Designing a nanobody against ferrous iron transport protein A

The target is bacterial ferrous iron transport protein A: MAPIPLSEAPLHRPVIVAGYAGEDFAIERFRELGFTLGTVLVVRRRAPLGGSFEVECRGLRIGVRAEEAATIYVLIPNGNGSH

The starting nanobody, numbered sequentially along its chain: QVQLQESGGGLEQPGGSLRLSCATSGVTISRLISGWYRQAPGKQRELVATFLSEGNKYYADFVEGRFTISRDNAKNTVYLQMNGLRPEDTAVYYCHAFRFFPGKPTVENYWGQGTQVTVSS

Predicted starting complex, target first:
């Protein structure tokens, strides 16, 4: 319902970048990774021990540390309803 | 105190139009990310649209181009223009907004009390 950290996003579901809880320097890093506002991300994998995430962005799979994923906030679109 | 107040709901016929307004007080609306959710009886609240920035807006798939979200900073208000209304659009529509605080990893969420939209069959 409310935005959630990317680290809490469900696997294999598209989510929308909605903001950042961080410093301006960290925001610039996310923009360089392509995690800009409105961008669709899909979490494809969480490492079994919890340190990193594999995030698909514009067709590329990008490794993201758990602490980074916790600072990016996303909205979960409803789409055309549940499966 | 941040407060959101919706208005503009009502009864419409299929194909009709309504414009919902969300007047915001207690904060300059440009500091918020604002949007609309809806909840039909017996269903979960679902995202309708979000105004992320002037050049970036999100719409749920079911909107199908019929709704437009906009923001008027001078009036501290966000709008949802609803065209081509259908009976399945019948729901309570809630204004939602959120913001971040410097140096904090948390998000504050704000909700309006809702405005009823009813589309007769």
């Amino acid at each position: 319902m409310a935005p959630i950290p990317l680290s809490e996003a469900p696997l294999h579901r598209p989510v929308i970048v909605a903001g950042y809880a961080g410093e301006d320097f960290a925001i610039e890093r996310f923009r360089e990774l392509g995690f800009t506002l409105g961008t669709v991300l899909v979490v494809r994998r969480r490492a079994p021990l919890g340190g990193s995430f594999e995030v698909e962005c514009r067709g590329l799979r990008i490794g993201v540390r758990a602490e980074e994923a916790a600072t990016i906030y996303v909205l979960i679109p409803n789409g055309n309803g549940s499966h | 105190q941040v407060q959101l107040q919706e208005s503009g709901g009502g009864l419409e016929q299929p194909g009709g139009s309504l414009r919902l307004s969300c007047a915001t007080s207690g904060v300059t609306i440009s500091r918020l990310i604002s949007g609309w959710y809806r909840q039909a009886p017996g269903k979960q609240r679902e995202l309708v649209a979000t105004f992320l920035s002037e050049g970036n807006k999100y719409y749920a798939d079911f909107v199908e181009g019929r709704f437009t979200i906009s923001r008027d900073n001078a009036k501290n208000t966000v709008y949802l223009q609803m065209n081509g209304l259908r009976p399945e659009d019948t729901a309570v529509y809630y204004c939602h907004a959120f913001r971040f605080f410097p140096g904090k990893p948390t998000v504050e969420n704000y909700w309006g009390q809702g405005t009823q939209v009813t589309v007769s069959s």

All structures and binding effects described here are computed predictions, not laboratory measurements.

1. Problem: N56, in the binder's CDR2, hydrogen bonds to the backbone of target L37. What does the swap N56V do? Solution: Predicted affinity rises. V56 gives up the hydrogen bond and rests against L37, probably a better match for that greasy residue. Elsewhere, binder L47 gains target P77, and binder F98 trades target A18 for L75. This mutant becomes the template, the running best on which further swaps are made.

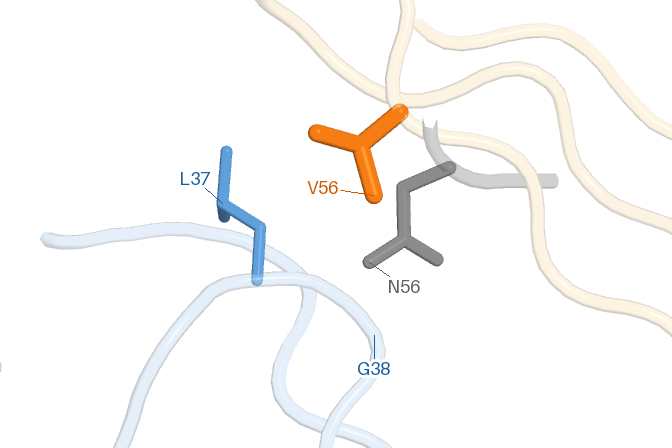
N56V beside target L37 and G38, with the old side chain in gray, the new one in orange and target residues in blue. Throughout, dashed lines are the polar contacts of just the one model drawn; the description keeps to bonds found in a majority of the models.

2. Problem: The binder's Y58, also in CDR2, lies against I16 on a target strand. How does Y58D fare? Solution: It is a far poorer predicted binder, and the mutant cannot be placed on the target with confidence. A short, charged side chain is probably a bad substitute for a broad ring covering an isoleucine. The template stays.

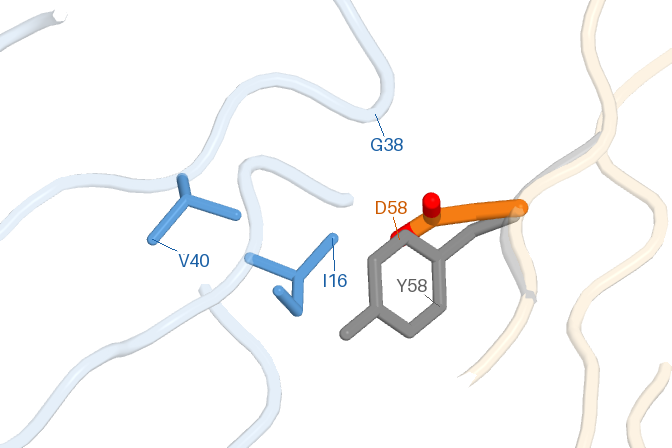
Y58D laid onto the template's pose, near target I16, G38 and V40.

3. Problem: Binder E54 forms a salt bridge with target R31, while V107 in CDR3 touches target P3 and Y73. What happens with E54A and V107I together? Solution: The mutant comes out behind in the prediction and is dropped. I107 keeps the same partners, but A54 makes no lasting contact, and binder F98 leaves target L75. The missing salt bridge is a plausible cause, though the paired swaps cannot be judged separately.

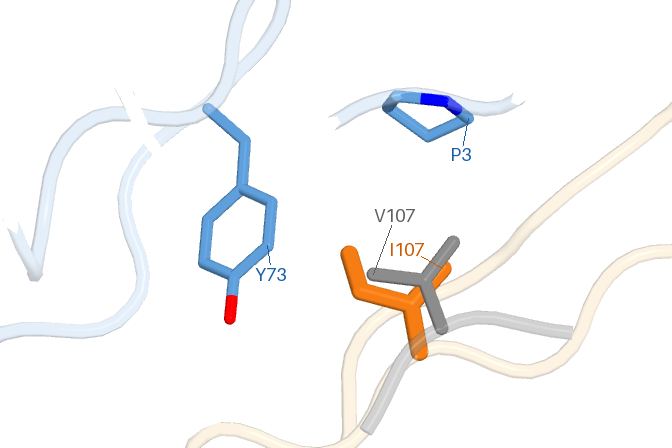
V107I next to target P3 and Y73.

4. Problem: N109 in the binder's CDR3 only grazes target M1, A2 and P3. Does N109M change anything? Solution: Predicted affinity is essentially unchanged, so the template stands. M109 merely brushes A2, while binder F98 picks up target A18. The methionine seems to find too little surface here for its hydrophobicity to matter.

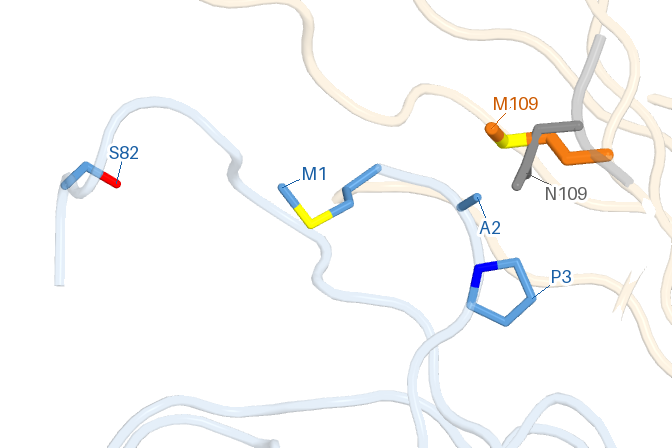
N109M with target M1, A2, P3 and S82.

5. Problem: Binder Y58 contacts target I16, and F100 in CDR3 contacts target G19 and Y73. What comes of pairing Y58K with F100M? Solution: The mutant scores far below the template and is set aside. K58 reaches target I16 and G38, and M100 adds Y20 to the old partners, but the whole pose shifts. Binder I33 and S53 meet target A18 and L37 respectively, while binder L47 loses target P77, and T50 and F98 both lose target L75. Disturbing that hydrophobic patch may be the cost, but neither swap can be singled out.

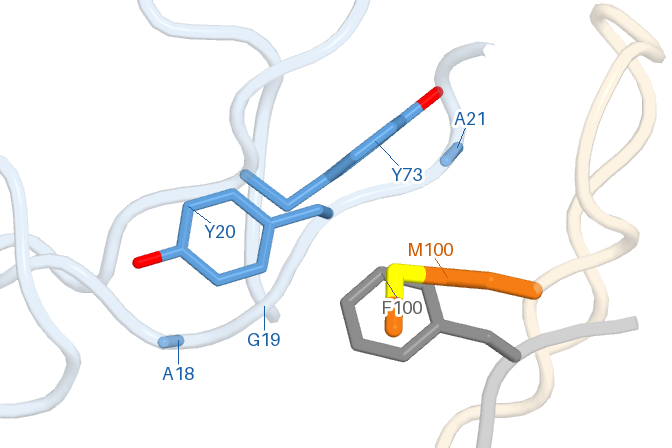
F100M among target A18, G19, Y20, A21 and Y73.

6. Problem: S53 in the binder's CDR2 makes only glancing contact with target L37. What is the effect of S53I? Solution: Predicted affinity falls steeply, and the template is kept. I53 does settle against L37, so the contacts do not explain the drop. Perhaps a bulky, branched residue strains this part of the loop.

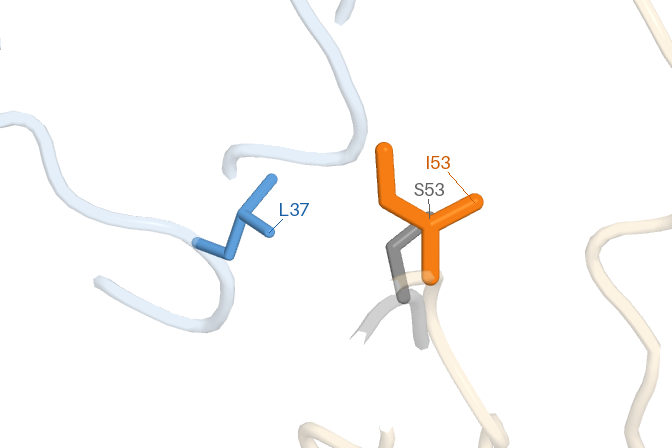
S53I beside target L37.

7. Problem: The ring of binder Y58 sits on target I16. How does Y58M compare? Solution: This mutant is expected to be a much weaker binder and is not kept. M58 still touches I16, although binder F98 loses target L75. Hydrophobicity alone appears insufficient, as a flexible chain may not reproduce the flat, rigid face of tyrosine.

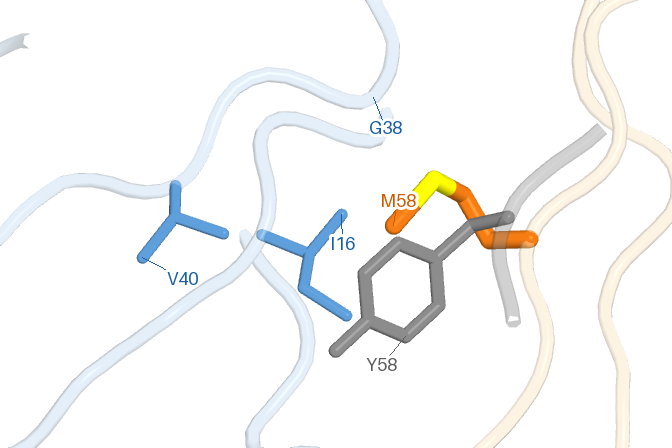
Y58M with target I16, G38 and V40.

8. Problem: L52 in the binder's CDR2 nestles against target A18 and L37. Where does L52F leave the design? Solution: It comes out behind the template in the prediction and is discarded. F52 touches target I16, A18, G38 and L75 but no longer L37, and binder F98 gains target A18. The ring reaches more widely, yet probably fits the space less well than leucine.

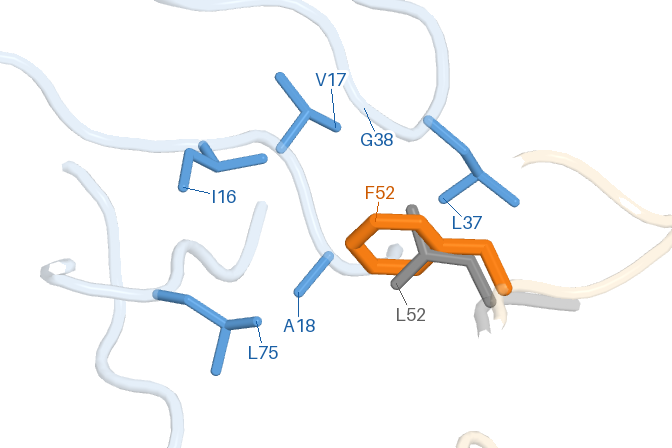
L52F surrounded by target I16, V17, A18, L37, G38 and L75.

9. Problem: Binder F100 leans on target G19 and Y73. What does F100I do on its own? Solution: The mutant is a better predicted binder and becomes the template. I100 holds both partners and adds target A21. Binder G103 also forms a backbone-to-backbone hydrogen bond with A21, while binder P105 loses its backbone bond to target Y73. The more compact side chain may let CDR3 settle closer to these small target residues.

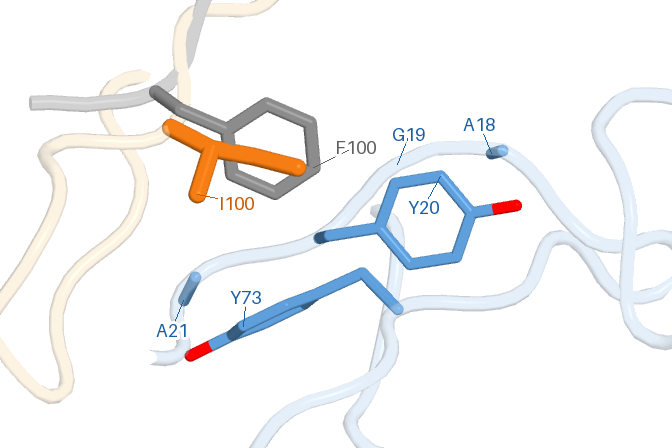
F100I against target A18, G19, Y20, A21 and Y73.

10. Problem: In the new template, binder Y58 still covers target I16. What follows from Y58L? Solution: Predicted affinity falls, and the tyrosine stays. L58 maintains contact with I16, but binder F98 loses target L75, and backbone hydrogen bonds vanish between binder R45 and target G79 and between binder G103 and target A21. These scattered losses suggest that the ring helps seat the whole nanobody.

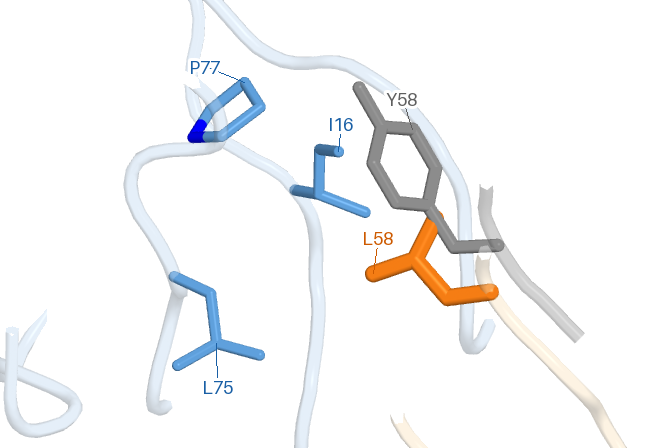
Y58L near target I16, L75 and P77.

11. Problem: Binder L52 touches target A18 and L37, and binder V107 touches target P3 and Y73. How do L52F and V107N fare together? Solution: The pair scores far below the template, which remains in place. No reliable binding arrangement emerges. L52F was already unfavorable on an earlier template, and putting a polar amide against proline and tyrosine rings may add to the damage, though V107N is not tested alone.

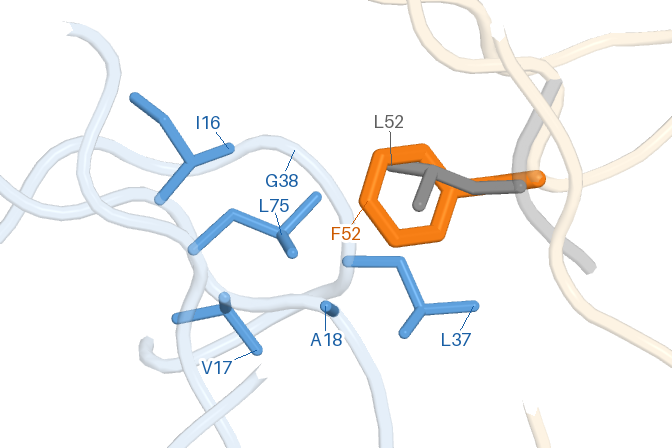
L52F laid onto the template's pose, among target I16, V17, A18, L37, G38 and L75.

12. Problem: F101 in the binder's CDR3 just skims target A21. What does F101N bring? Solution: The prediction comes out about level, and the swap is not adopted. N101 stays as loosely associated with A21, while binder P105 regains its backbone hydrogen bond to target Y73. The ring apparently contributes little to the interface.

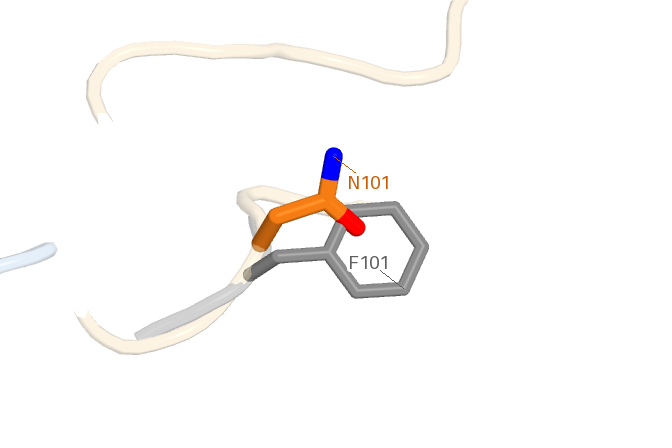
F101N, with no target residue close enough to be drawn.

13. Problem: Binder F101 has only that faint contact with target A21. What about F101Y, which adds a hydroxyl? Solution: Predicted affinity holds roughly steady, as does the template. Y101 hardly meets A21 either. Binder Q44 gains a hydrogen bond to target N80 and binder F98 gains target A18, without evident benefit. Position 101 probably lies too far out for its chemistry to count.

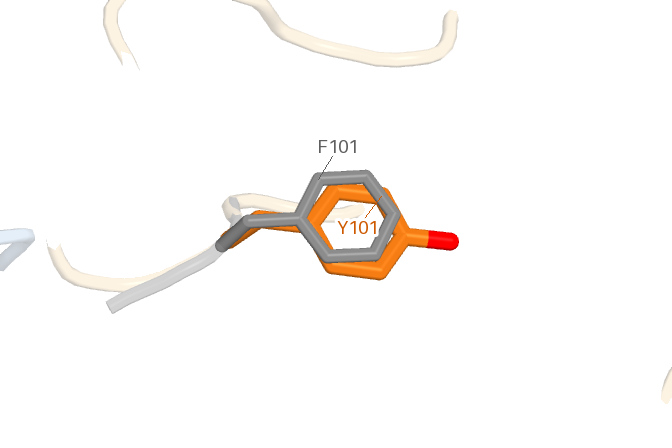
F101Y, with no target residue within drawing range.

14. Problem: Binder L52 spans target A18 and L37. How does the interface respond to L52H? Solution: The mutant is a much poorer predicted binder and is left behind. H52 retains A18 but loses L37. Binder T50 also loses target L75, though binder F98 gains A18. A polar ring likely suits neither the shape nor the greasy character of this spot.

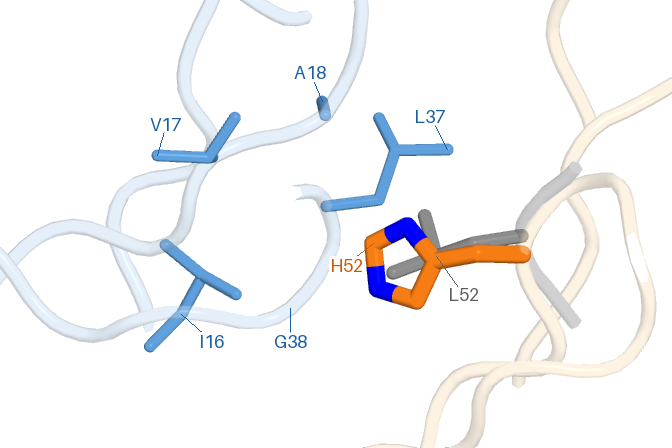
L52H with target I16, V17, A18, L37 and G38.

15. Problem: Starting again from binder L52 and its contacts with target A18 and L37, what does L52T do? Solution: Predicted affinity drops sharply, so leucine is retained. T52 touches L37 but not A18, presumably being too short and polar to fill the gap. Of the residues tried here, only leucine holds both.

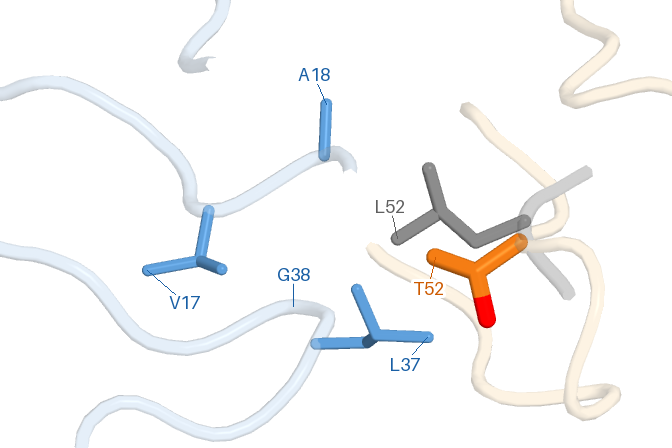
L52T beside target V17, A18, L37 and G38.

16. Problem: Binder Y58 presents its ring to target I16. What happens with Y58G, which removes the side chain? Solution: The mutant comes out far behind in the prediction, with no dependable placement on the target, and is not carried forward. Glycine leaves nothing to cover I16 and may also loosen the binder's backbone.

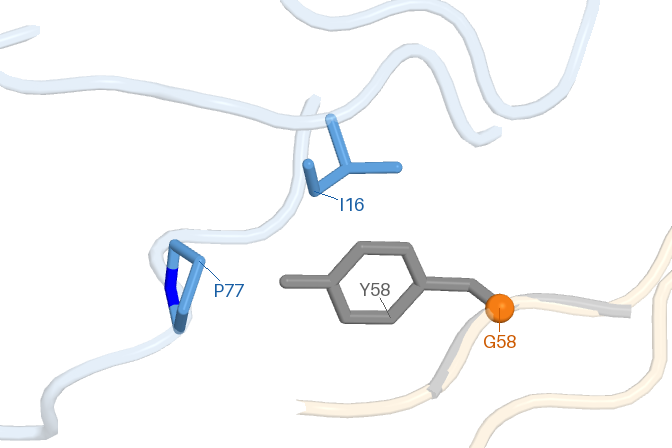
Y58G laid onto the template's pose, near target I16 and P77.

17. Problem: I33 in the binder's CDR1 lightly brushes target A18. What is the result of I33Y? Solution: It is expected to be a weaker binder, and the template is unchanged. Y33 reaches target G19, and binder F98 gains target A18. However, binder E54 loses its salt bridge to target R31, binder R45 its backbone bond to target G79, and binder N109 its contact with target A2. The large ring may nudge the partners out of register.

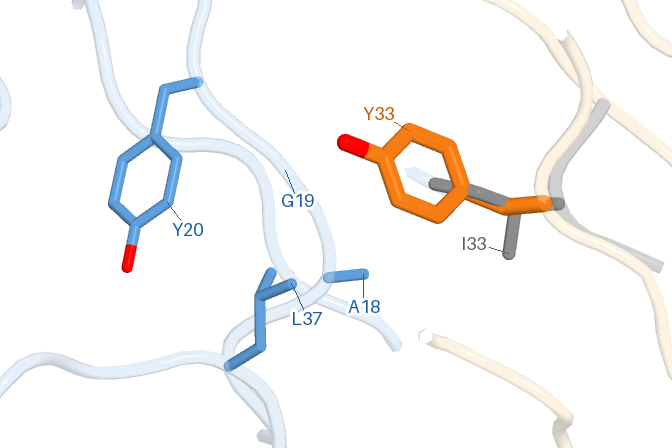
I33Y with target A18, G19, Y20 and L37.

18. Problem: Binder I33 is only marginally in touch with target A18, as is P105 in CDR3 with target Y73. What do I33V and P105N do together? Solution: Predicted affinity rises, and both swaps enter the template. V33 still only grazes A18. N105 hydrogen bonds to the backbone of target A70, and to Y73 through both its own backbone and its side chain. Binder P102 gains target A21, while binder G103 loses its bond to that residue. Asparagine offers hydrogen bond donors that proline lacks, a plausible source of the gain, but neither swap is tested alone.

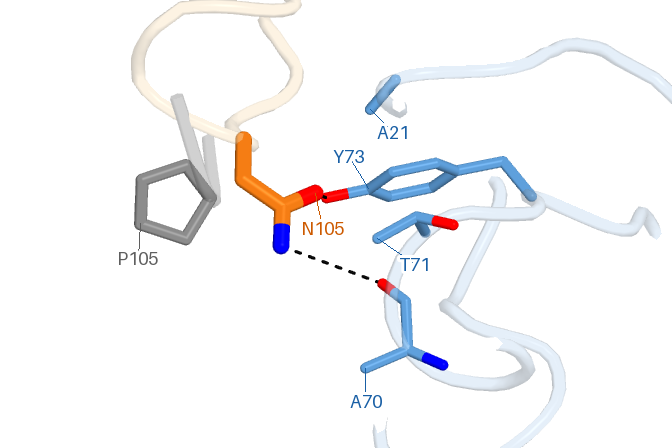
P105N next to target A21, A70, T71 and Y73.

The best design overall carries I33V, N56V, F100I and P105N. It is a far better predicted binder than the starting nanobody, and its interface is modelled with confidence.

Its sequence is: QVQLQESGGGLEQPGGSLRLSCATSGVTISRLVSGWYRQAPGKQRELVATFLSEGVKYYADFVEGRFTISRDNAKNTVYLQMNGLRPEDTAVYYCHAFRIFPGKNTVENYWGQGTQVTVSS

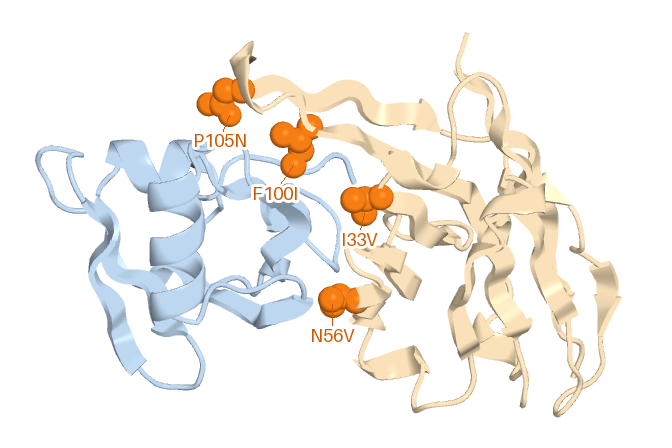
The final complex, with the target in pale blue, the binder in pale orange and the side chains that differ from the start as orange spheres.

What does this target want from a binder? The predictions favor well-fitted hydrophobic side chains over its strands and the adjoining loops. In CDR2, that means tyrosine at 58 on target I16, leucine at 52 between target A18 and L37, and valine at 56 against target L37. In CDR3, isoleucine is preferred to phenylalanine at 100, where it covers target G19 to A21 and Y73. Binder V107 on target P3 and Y73 looks worth keeping, although it was only changed in pairs. Binder L47, T50 and F98 converge on target L75, and binder Y37 and W111 meet target M1, but these positions were never varied.

The favored design also has specific polar partners: binder E54 for target R31, and binder N105 for target A70 and Y73. The evidence for both comes from paired swaps and is less direct. Binder positions 101 and 109 seem indifferent to the changes tried.

The predictions argue against replacing the binder's Y58, putting rings or polar residues at 52, or adding bulk at 33 or 53. A new contact alone is no sign of progress, since several mutants gain one and still lose predicted affinity.